# A minibinder against a bacterial VOC domain-containing protein

A tryptophan in a loop of the target marks this binding site on a bacterial VOC domain-containing protein. It follows a short helix and lies near strands bearing histidines, arginines and a tyrosine. The binder is a helical minibinder of 70 residues.

Target sequence: MDVQAYVACTTKNSESARRSLPETSNQSFNCSESIQMKVIHLAIATNEIEKSVRDYTERLGVEQSIVVPDEYALWRTEQINLSIRQDASCNPGELRHLGFEDSNAKAFTASKDVNGILWESFNAEQQAEEINKAWPNANYQPSEAG

Starting binder sequence: MSEEEKEEKVEKLLKKFDKEELKDFFNENPEAIMEMLEYIQYYIENKPLSEEDKEKLEEIMNFIRKEFLV

Predicted complex (target, then binder):
């Protein structure tokens, strides 16, 4: 894991704001809270969920955020929110929907794009809430993305 | 959807839960997915229902979540 460090990054405060206030020079002070991150959500269907869980865990290099045996799995990384759903009648790998995990989402929403693809928008807690409503024994609480 | 349209849909689903018809409806009206989940929950909490009908609506909400969300 990399650290990191030089956050001197400094993109921090705008220069005009700093001119009128005492300087706060610190590393990412407030920087991470003002940076808004959207992570693409990809949801696919599989008829081989146990094999898929092993394959995608290896490909993504992180552990699953939640596995619902025989039904569902989710990985959350800094780059992708990938979910898979067991569906015996699917064409394996078919797209169920796209979306964004967006820390600023106000509500879980869904809409259709011009090509008929469903897009969802949610924050991590909203996604967990819907997972736990669908599978009440999952007891999933999201953590930081891997 | 208007409240009347949502109520009519709930009452139709209680008479017959047709999964394919419901999937077709939400494929044409994806914004209604969350609206109907919210309305079904409101209906369970505010309308007189038998225990059988409550269970049926909970099954319908579960189907919608598993089919379309997350």
């Amino acid at each position: 894991m990399d650290v990191q460090a030089y956050v001197a990054c400094t993109t921090k405060n705008s220069e005009s704001a700093r001119r009128s206030l005492p300087e706060t020079s610190n590393q990412s002070f407030n920087c991470s809270e003002s940076i808004q991150m959207k992570v693409i959500h990809l949801a696919i269907a599989t008829n081989e969920i146990e094999k898929s869980v092993r394959d995608y865990t290896e490909r993504l290099g992180v552990e699953q955020s939640i596995v619902v045996p025989d039904e569902y799995a989710l990985w959350r990384t800094e780059q992708i929110n990938l979910s898979i759903r067991q569906d015996a009648s699917c064409n394996p790998g078919e797209l169920r929907h796209l979306g964004f995990e967006d820390s600023n989402a106000k509500a879980f929403t869904a809409s259709k794009d011009v090509n008929g693809i469903l897009w969802e928008s949610f924050n991590a807690e909203q996604q967990a809430e819907e997972i736990n409503k669908a599978w009440p024994n999952a007891n999933y609480q999201p953590s930081e993305a891997g | 959807m208007s409240e009347e349209e949502k109520e009519e849909k709930v009452e139709k689903l209680l008479k017959k839960f047709d999964k394919e018809e419901l999937k077709d409806f939400f494929n044409e009206n994806p914004e209604a997915i969350m609206e109907m989940l919210e309305y079904i929950q409101y209906y369970i909490e505010n309308k007189p229902l038998s225990e059988e009908d409550k269970e049926k609506l909970e099954e319908i909400m579960n189907f919608i979540r598993k089919e379309f969300l997350v």

All structures and binding outcomes here are computational estimates, and none has been measured.

In the starting model, the binder's fourth helix and tail make most of the interface. Binder Arg65 forms a salt bridge with target Glu130, while binder Lys66 lies against the target's tryptophan, Trp135. The binder's last residue, Val70, sits among target Tyr72, Phe108, Gln127, Glu130 and Ile131. From the third helix, binder Pro30 rests on target Ser111 and Lys112, and binder Met34 on target Phe108.

Every mutation is in the binder. Each variant is built on the running best, initially the starting design, and compared with it.

## Asparagine 27 to leucine and phenylalanine 68 to leucine

The predicted effect of asparagine 27 to leucine with phenylalanine 68 to leucine is an increase in binding. Binder Phe68 lay against target Leu118 and made a backbone hydrogen bond to target His97, whereas Leu68 only grazes them. Binder Leu27 brushes target Lys112 and Leu118.

The gain may come from the binder settling differently: its Glu28 and Lys66 form salt bridges with target Lys112 and Glu71 respectively, and its Pro30 reaches target Ala110. Neither mutation can be credited alone, and both carry forward.

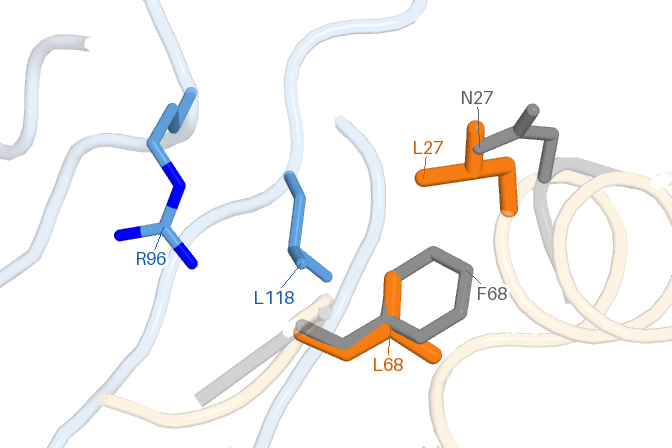
Phenylalanine 68 to leucine and asparagine 27 to leucine near target Arg96 and Leu118, with old side chains gray, new ones orange and target residues blue. The close-ups each come from a single predicted structure, whose polar contacts are dashed; a bond that most other predictions lack is treated as absent in the text.

## Leucine 69 to methionine

For leucine 69 to methionine, the computed call is no real difference. Both side chains lie against target Phe108 and Glu130. Methionine is flexible, nonpolar and close to leucine in size, so it probably fills the same space. Leu69 stays.

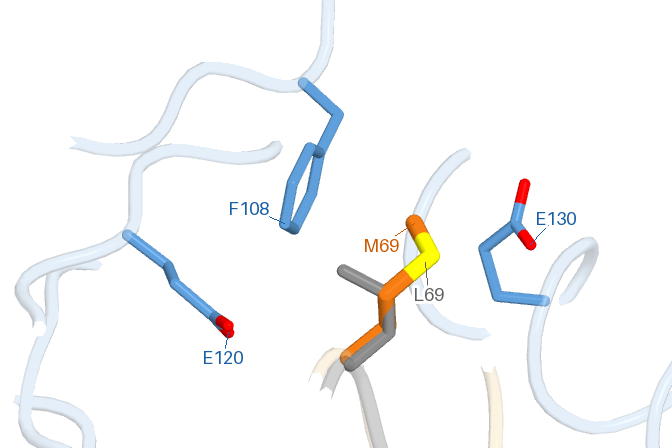
Leucine 69 to methionine, with target Phe108, Glu120 and Glu130.

## Arginine 65 to lysine

Versus the running best, arginine 65 to lysine is predicted to bind far worse. Lysine still touches target Lys133 and Ala134 but loses the salt bridge to target Glu130. The binder's Asn62 hydrogen bond to target Ala134 and Lys66 salt bridge to target Glu71 also disappear. Positive charge alone appears insufficient, probably because arginine's longer reach and broad guanidinium group are needed to meet the carboxylate. Arg65 stays.

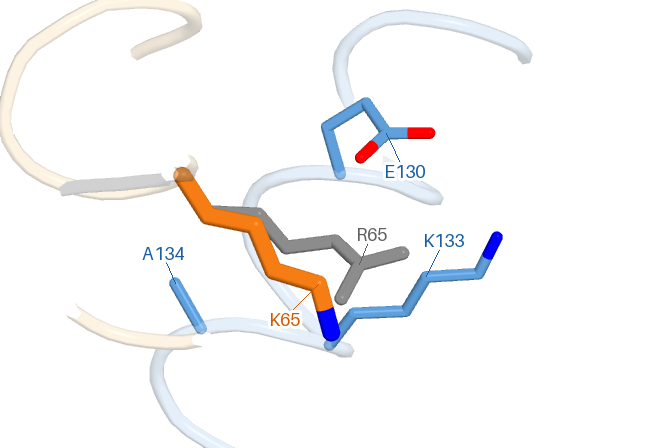
Arginine 65 to lysine, with target Glu130, Lys133 and Ala134.

## Lysine 66 to alanine and leucine 69 to valine

The variant with lysine 66 to alanine and leucine 69 to valine is expected to bind less strongly than the running best. Ala66 keeps the backbone hydrogen bonds to target Arg85 and Arg96, but no longer reaches target Glu71, Ala134 or Trp135. Val69 keeps leucine's partners. The shortened side chain at 66 is the more visible loss, though valine may contribute. Both are dropped.

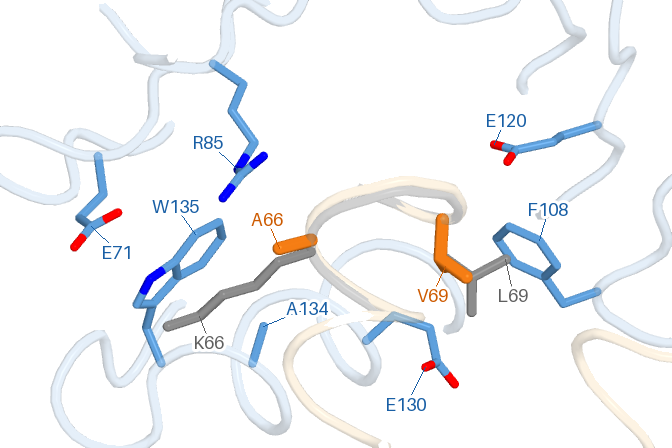
Lysine 66 to alanine and leucine 69 to valine, with target Glu71, Arg85, Phe108, Glu130 and Trp135.

## Leucine 68 to tyrosine

Computed against the running best, leucine 68 to tyrosine is strongly negative for binding. Like leucine, tyrosine only skims target Arg96, His97, Leu118 and Glu120. Elsewhere, the binder loses its salt bridges to target Lys112 and Glu71 and its Pro30 contact with target Ala110. These were gained when phenylalanine left this position, suggesting that a ring here changes how the binder sits. Leu68 stays.

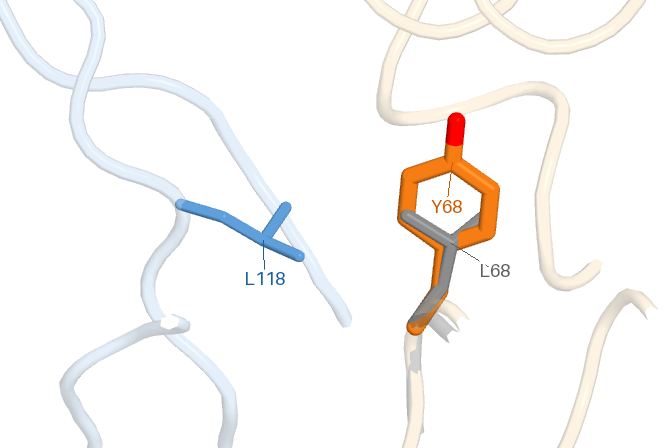
Leucine 68 to tyrosine, beside target Leu118.

## Valine 70 to phenylalanine

When valine 70 to phenylalanine is applied, predicted binding strengthens. The ring keeps valine's contacts with target Tyr72, Glu130, Ile131 and Trp135 and adds target Ala134. The residue's backbone now hydrogen-bonds to target Tyr72, Ser83 and Glu120 instead of Arg96. A large aromatic group plausibly fills this partly aromatic pocket more completely.

Binder Met34 also reaches target Glu130, and the backbone of binder Leu68 bonds to target His97, although the links from binder Asn62 to target Ala134 and binder Lys66 to target Glu71 are lost. Phe70 carries forward into the running best.

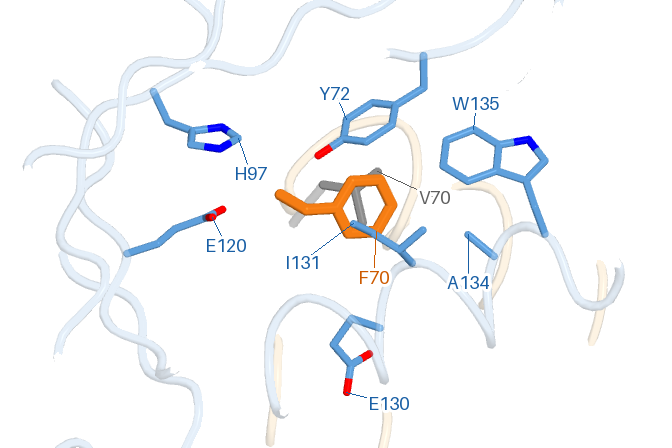
Valine 70 to phenylalanine, with target Tyr72, Glu130, Ile131, Ala134 and Trp135.

## Proline 30 to methionine and phenylalanine 70 to leucine

With proline 30 to methionine and phenylalanine 70 to leucine, the predicted change is a decrease in binding. Met30 trades target Ala110 for Leu118, and Leu70 gains target Phe108 but loses Ala134 and Trp135. Binder Leu69 also slips off its partners, and binder Glu28 loses its salt bridge. Both patches are disturbed, so either mutation could be responsible. Neither is kept.

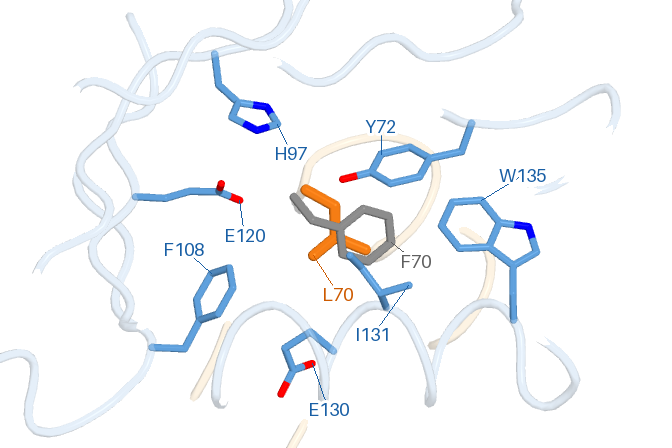
Phenylalanine 70 to leucine, with target Tyr72, Phe108, Ile131 and Trp135.

## Leucine 69 to tyrosine and phenylalanine 70 to methionine

The modelled verdict on leucine 69 to tyrosine with phenylalanine 70 to methionine is much weaker binding. Tyr69 keeps leucine's partners, while Met70 loses target Ala134 and binder Met34 leaves target Glu130. These small shifts do not readily explain so large a drop. Crowding at 69 or a looser fit at 70 could contribute, and both mutations are dropped.

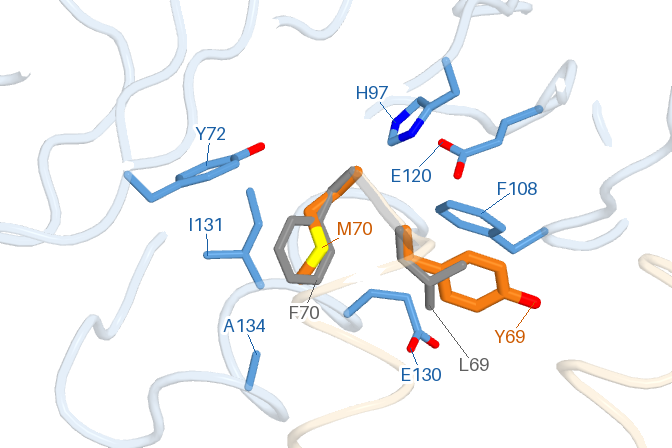
Phenylalanine 70 to methionine and leucine 69 to tyrosine, with target Tyr72, Phe108, Glu130, Ile131 and Ala134.

## Glutamate 67 to aspartate and phenylalanine 70 to isoleucine

Relative to the running best, glutamate 67 to aspartate with phenylalanine 70 to isoleucine is predicted to bind much worse. Asp67 retains the backbone bond to target Arg96. Ile70 exchanges target Ala134 for Phe108, and binder Met34 and Leu69 both lose target Glu130. The branched side chain may be a poor substitute for a flat ring, while aspartate's lower helix propensity could add to the cost. Neither is kept.

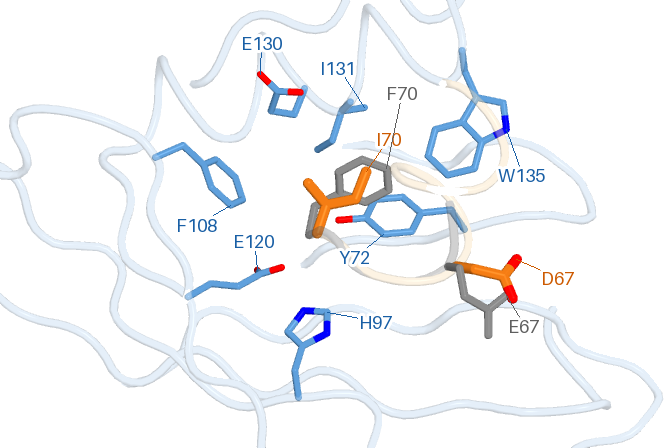
Phenylalanine 70 to isoleucine and glutamate 67 to aspartate, with target Tyr72, Phe108, Glu130 and Trp135.

## Proline 30 to phenylalanine

The proline 30 to phenylalanine variant is expected to bind far less strongly than the running best. Proline nestled against target Ala110, Ser111 and Lys112, but phenylalanine finds no lasting contact. The binder shifts, making new backbone bonds to that strand while losing the salt bridge to target Lys112 and contacts from its Arg65 and Leu69. This surface seems to suit a compact residue. Pro30 stays.

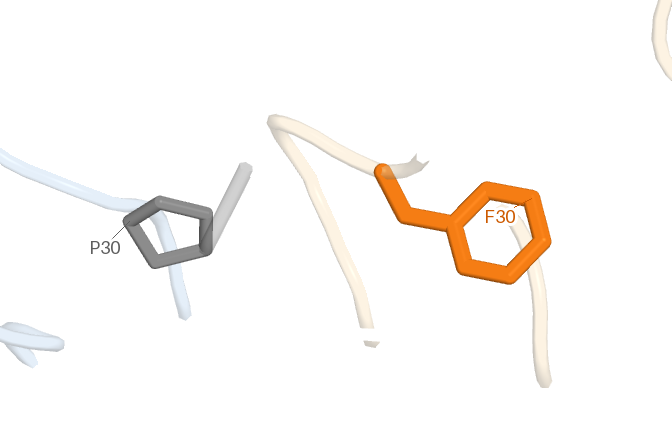
Proline 30 to phenylalanine, with the old binder laid onto the new pose and no target residue close enough to draw.

## Leucine 69 to glutamine and phenylalanine 70 to leucine

Leucine 69 to glutamine with phenylalanine 70 to leucine computes as strongly unfavorable for binding. Gln69 adds hydrogen bonds to target Glu130 and His97, and the binder gains salt bridges to target Glu71 and Arg85. Leu70, however, loses contact with target Tyr72 and Ala134, along with the backbone bonds to target Tyr72, Ser83 and Glu120. The new polar contacts apparently cannot compensate for a poorly seated tail. Both mutations are dropped.

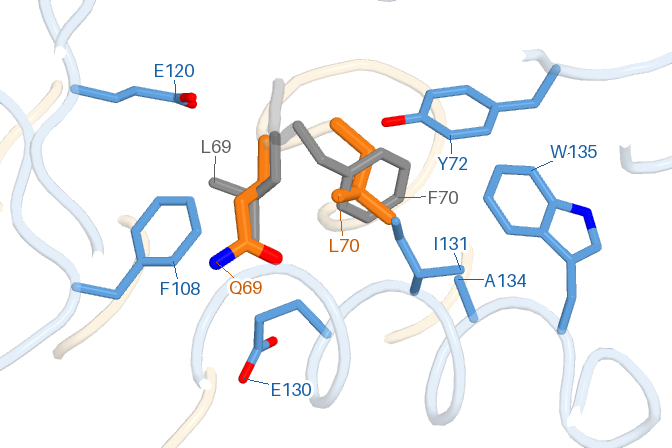
Phenylalanine 70 to leucine and leucine 69 to glutamine, with target Tyr72, Phe108, Glu120, Glu130 and Trp135.

## Glutamate 7 to arginine and phenylalanine 70 to valine

Once glutamate 7 to arginine and phenylalanine 70 to valine are made, predicted binding weakens. Position 7, in the binder's first helix, has no stable target contact either way. Val70 gives up target Ala134 and the backbone bond to target Glu120. Since the opposite swap helped on its own, losing the ring is the likely cause. Neither mutation is kept.

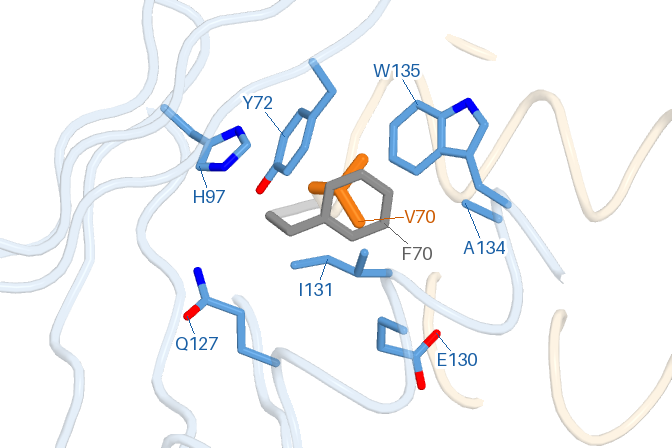
Phenylalanine 70 to valine, with target Tyr72, Glu130, Ile131, Ala134 and Trp135.

## Lysine 66 to arginine and leucine 69 to methionine

The predicted change for lysine 66 to arginine with leucine 69 to methionine is essentially none. Arg66 preserves lysine's contacts with target Ala134 and Trp135 and adds a hydrogen bond to the Ala134 backbone, with no evident benefit. Met69 again matches leucine. Either long, basic side chain seems to serve at 66, and the running best is unchanged.

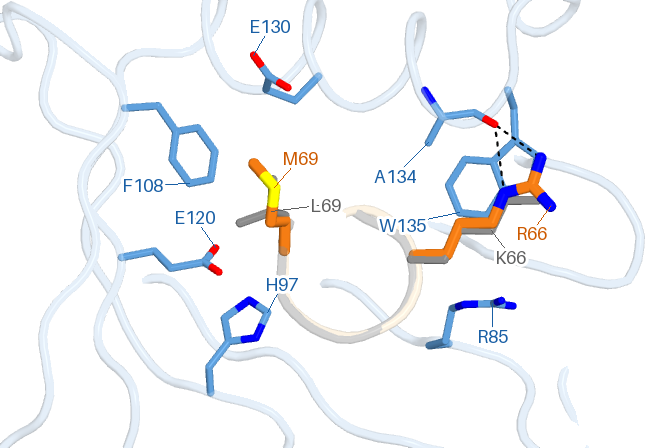
Lysine 66 to arginine and leucine 69 to methionine, with target Arg85, Phe108, Glu130, Ala134 and Trp135.

## Glutamate 31 to aspartate and leucine 69 to phenylalanine

For glutamate 31 to aspartate with leucine 69 to phenylalanine, the computed call is far worse binding. Position 31 only brushes target Ala110 in both forms. Phe69 still meets target Phe108 and Glu130, but neighboring binder Leu68 loses its backbone bond to target His97. A rigid ring may crowd the tail, as tyrosine might have done, though neither was tried alone at 69. Both mutations are dropped.

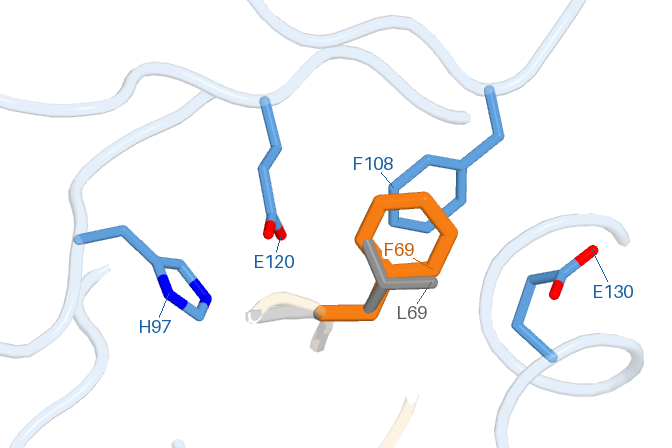
Leucine 69 to phenylalanine, with target His97, Phe108, Glu120 and Glu130.

## Leucine 68 to asparagine and phenylalanine 70 to asparagine

Compared with the running best, leucine 68 to asparagine with phenylalanine 70 to asparagine is predicted to bind far worse. Asn68 loses the backbone bond to target His97. Asn70 keeps its backbone bonds but falls short of target Glu130, Ala134 and Trp135. A small amide probably leaves the pocket underfilled and is costly to strip of water. Neither is kept.

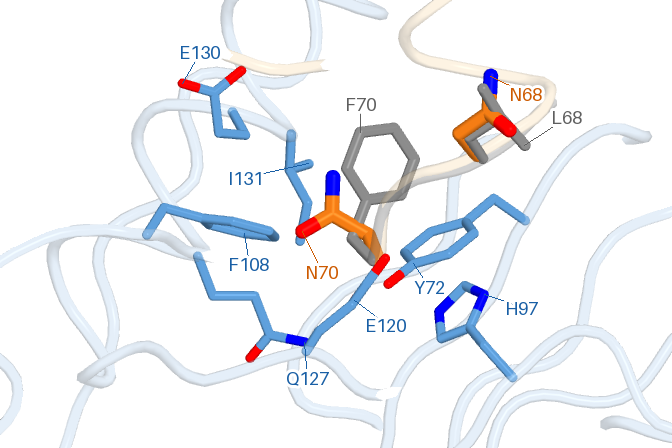
Phenylalanine 70 and leucine 68 each changed to asparagine, with target Tyr72, His97, Glu130 and Ile131.

## Asparagine 62 to tyrosine and glutamate 67 to glutamine

The variant carrying asparagine 62 to tyrosine and glutamate 67 to glutamine is expected to bind about as strongly as the running best. Tyr62 rests on target Ala134 and Pro136, where asparagine made only glancing contact, but this peripheral surface seems to offer little. Gln67 keeps the backbone bond to target Arg96, which needs no side-chain charge. Neither mutation is adopted.

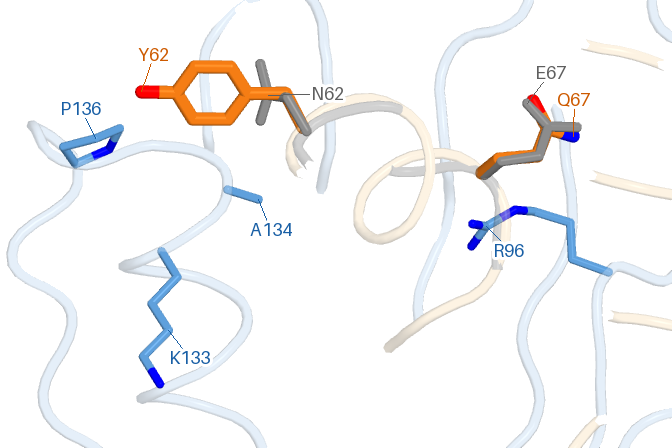
Asparagine 62 to tyrosine and glutamate 67 to glutamine, with target Arg96, Lys133, Ala134 and Pro136.

## Glutamate 55 to lysine

Computed against the running best, glutamate 55 to lysine is flat for binding. Neither residue makes lasting contact with the target from this part of the fourth helix, which probably explains why reversing the charge matters so little. Glu55 stays.

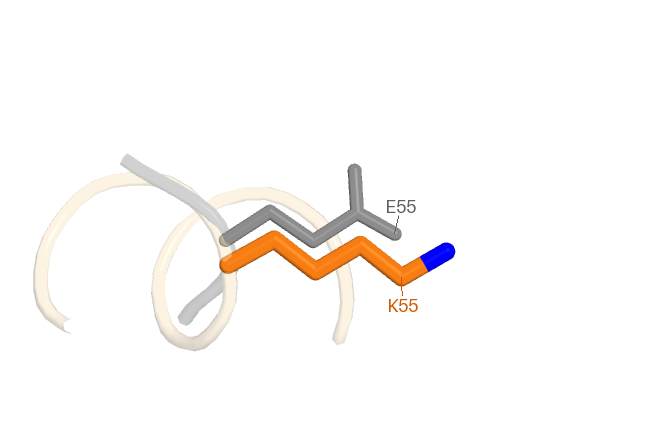
Glutamate 55 to lysine, with no target residue close enough to draw.

## Leucine 27 to glutamine and phenylalanine 70 to histidine

When leucine 27 to glutamine and phenylalanine 70 to histidine are applied, predicted binding weakens sharply. Gln27 remains at the fringe, near target Lys112. His70 adds hydrogen bonds to target His41 and the Glu130 backbone but loses target Ala134 and Trp135, while binder Met34 and Leu69 leave target Glu130. A smaller, polar ring probably fits the pocket less well, though Gln27 may share responsibility. Both are dropped.

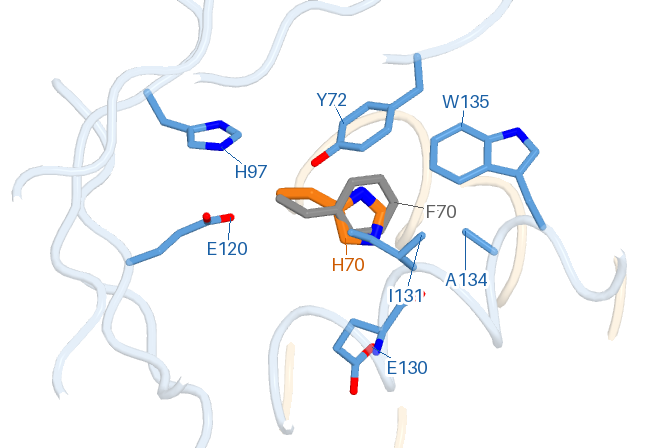
Phenylalanine 70 to histidine, with target Tyr72, Glu130, Ile131, Ala134 and Trp135.

## The final design

The best design overall carries asparagine 27 to leucine, phenylalanine 68 to leucine and valine 70 to phenylalanine. It is predicted to bind far better than the starting design, and its interface is modelled with confidence.

Final binder sequence: MSEEEKEEKVEKLLKKFDKEELKDFFLENPEAIMEMLEYIQYYIENKPLSEEDKEKLEEIMNFIRKELLF

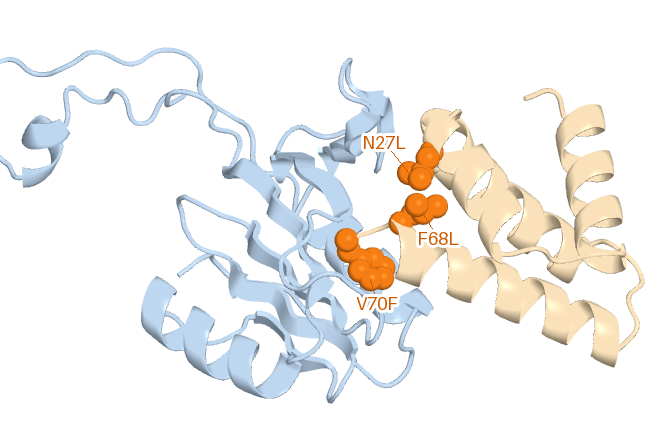
The whole final complex, with the target pale blue, the binder pale orange and side chains that differ from the start as orange spheres.

## What this target wants from a binder

The predictions favor a binder anchored by positions 65 to 70. Phenylalanine is preferred at 70, filling the pocket of target Tyr72, Glu130, Ile131, Ala134 and Trp135 while its backbone bonds to target Tyr72, Ser83 and Glu120. Position 65 favors arginine for the salt bridge to target Glu130, and 66 accepts lysine or arginine against target Trp135. Leucine suits 68, and leucine or methionine suits 69 beside target Phe108. Binder positions 55, 62 and 67 tolerate the changes seen in the neutral variants.

A second patch favors compact Pro30 against target Ala110 to Lys112, supported by binder Glu28 pairing with target Lys112 and binder Met34 lying on target Phe108 and Glu130.

The predictions argue against lysine at 65, tyrosine at 68 and phenylalanine at 30. On weaker evidence from paired mutations, they also disfavor alanine at 66, rings at 69 and smaller or polar residues at 70. Extra hydrogen bonds do not appear to make up for losing the phenylalanine's fit in the pocket.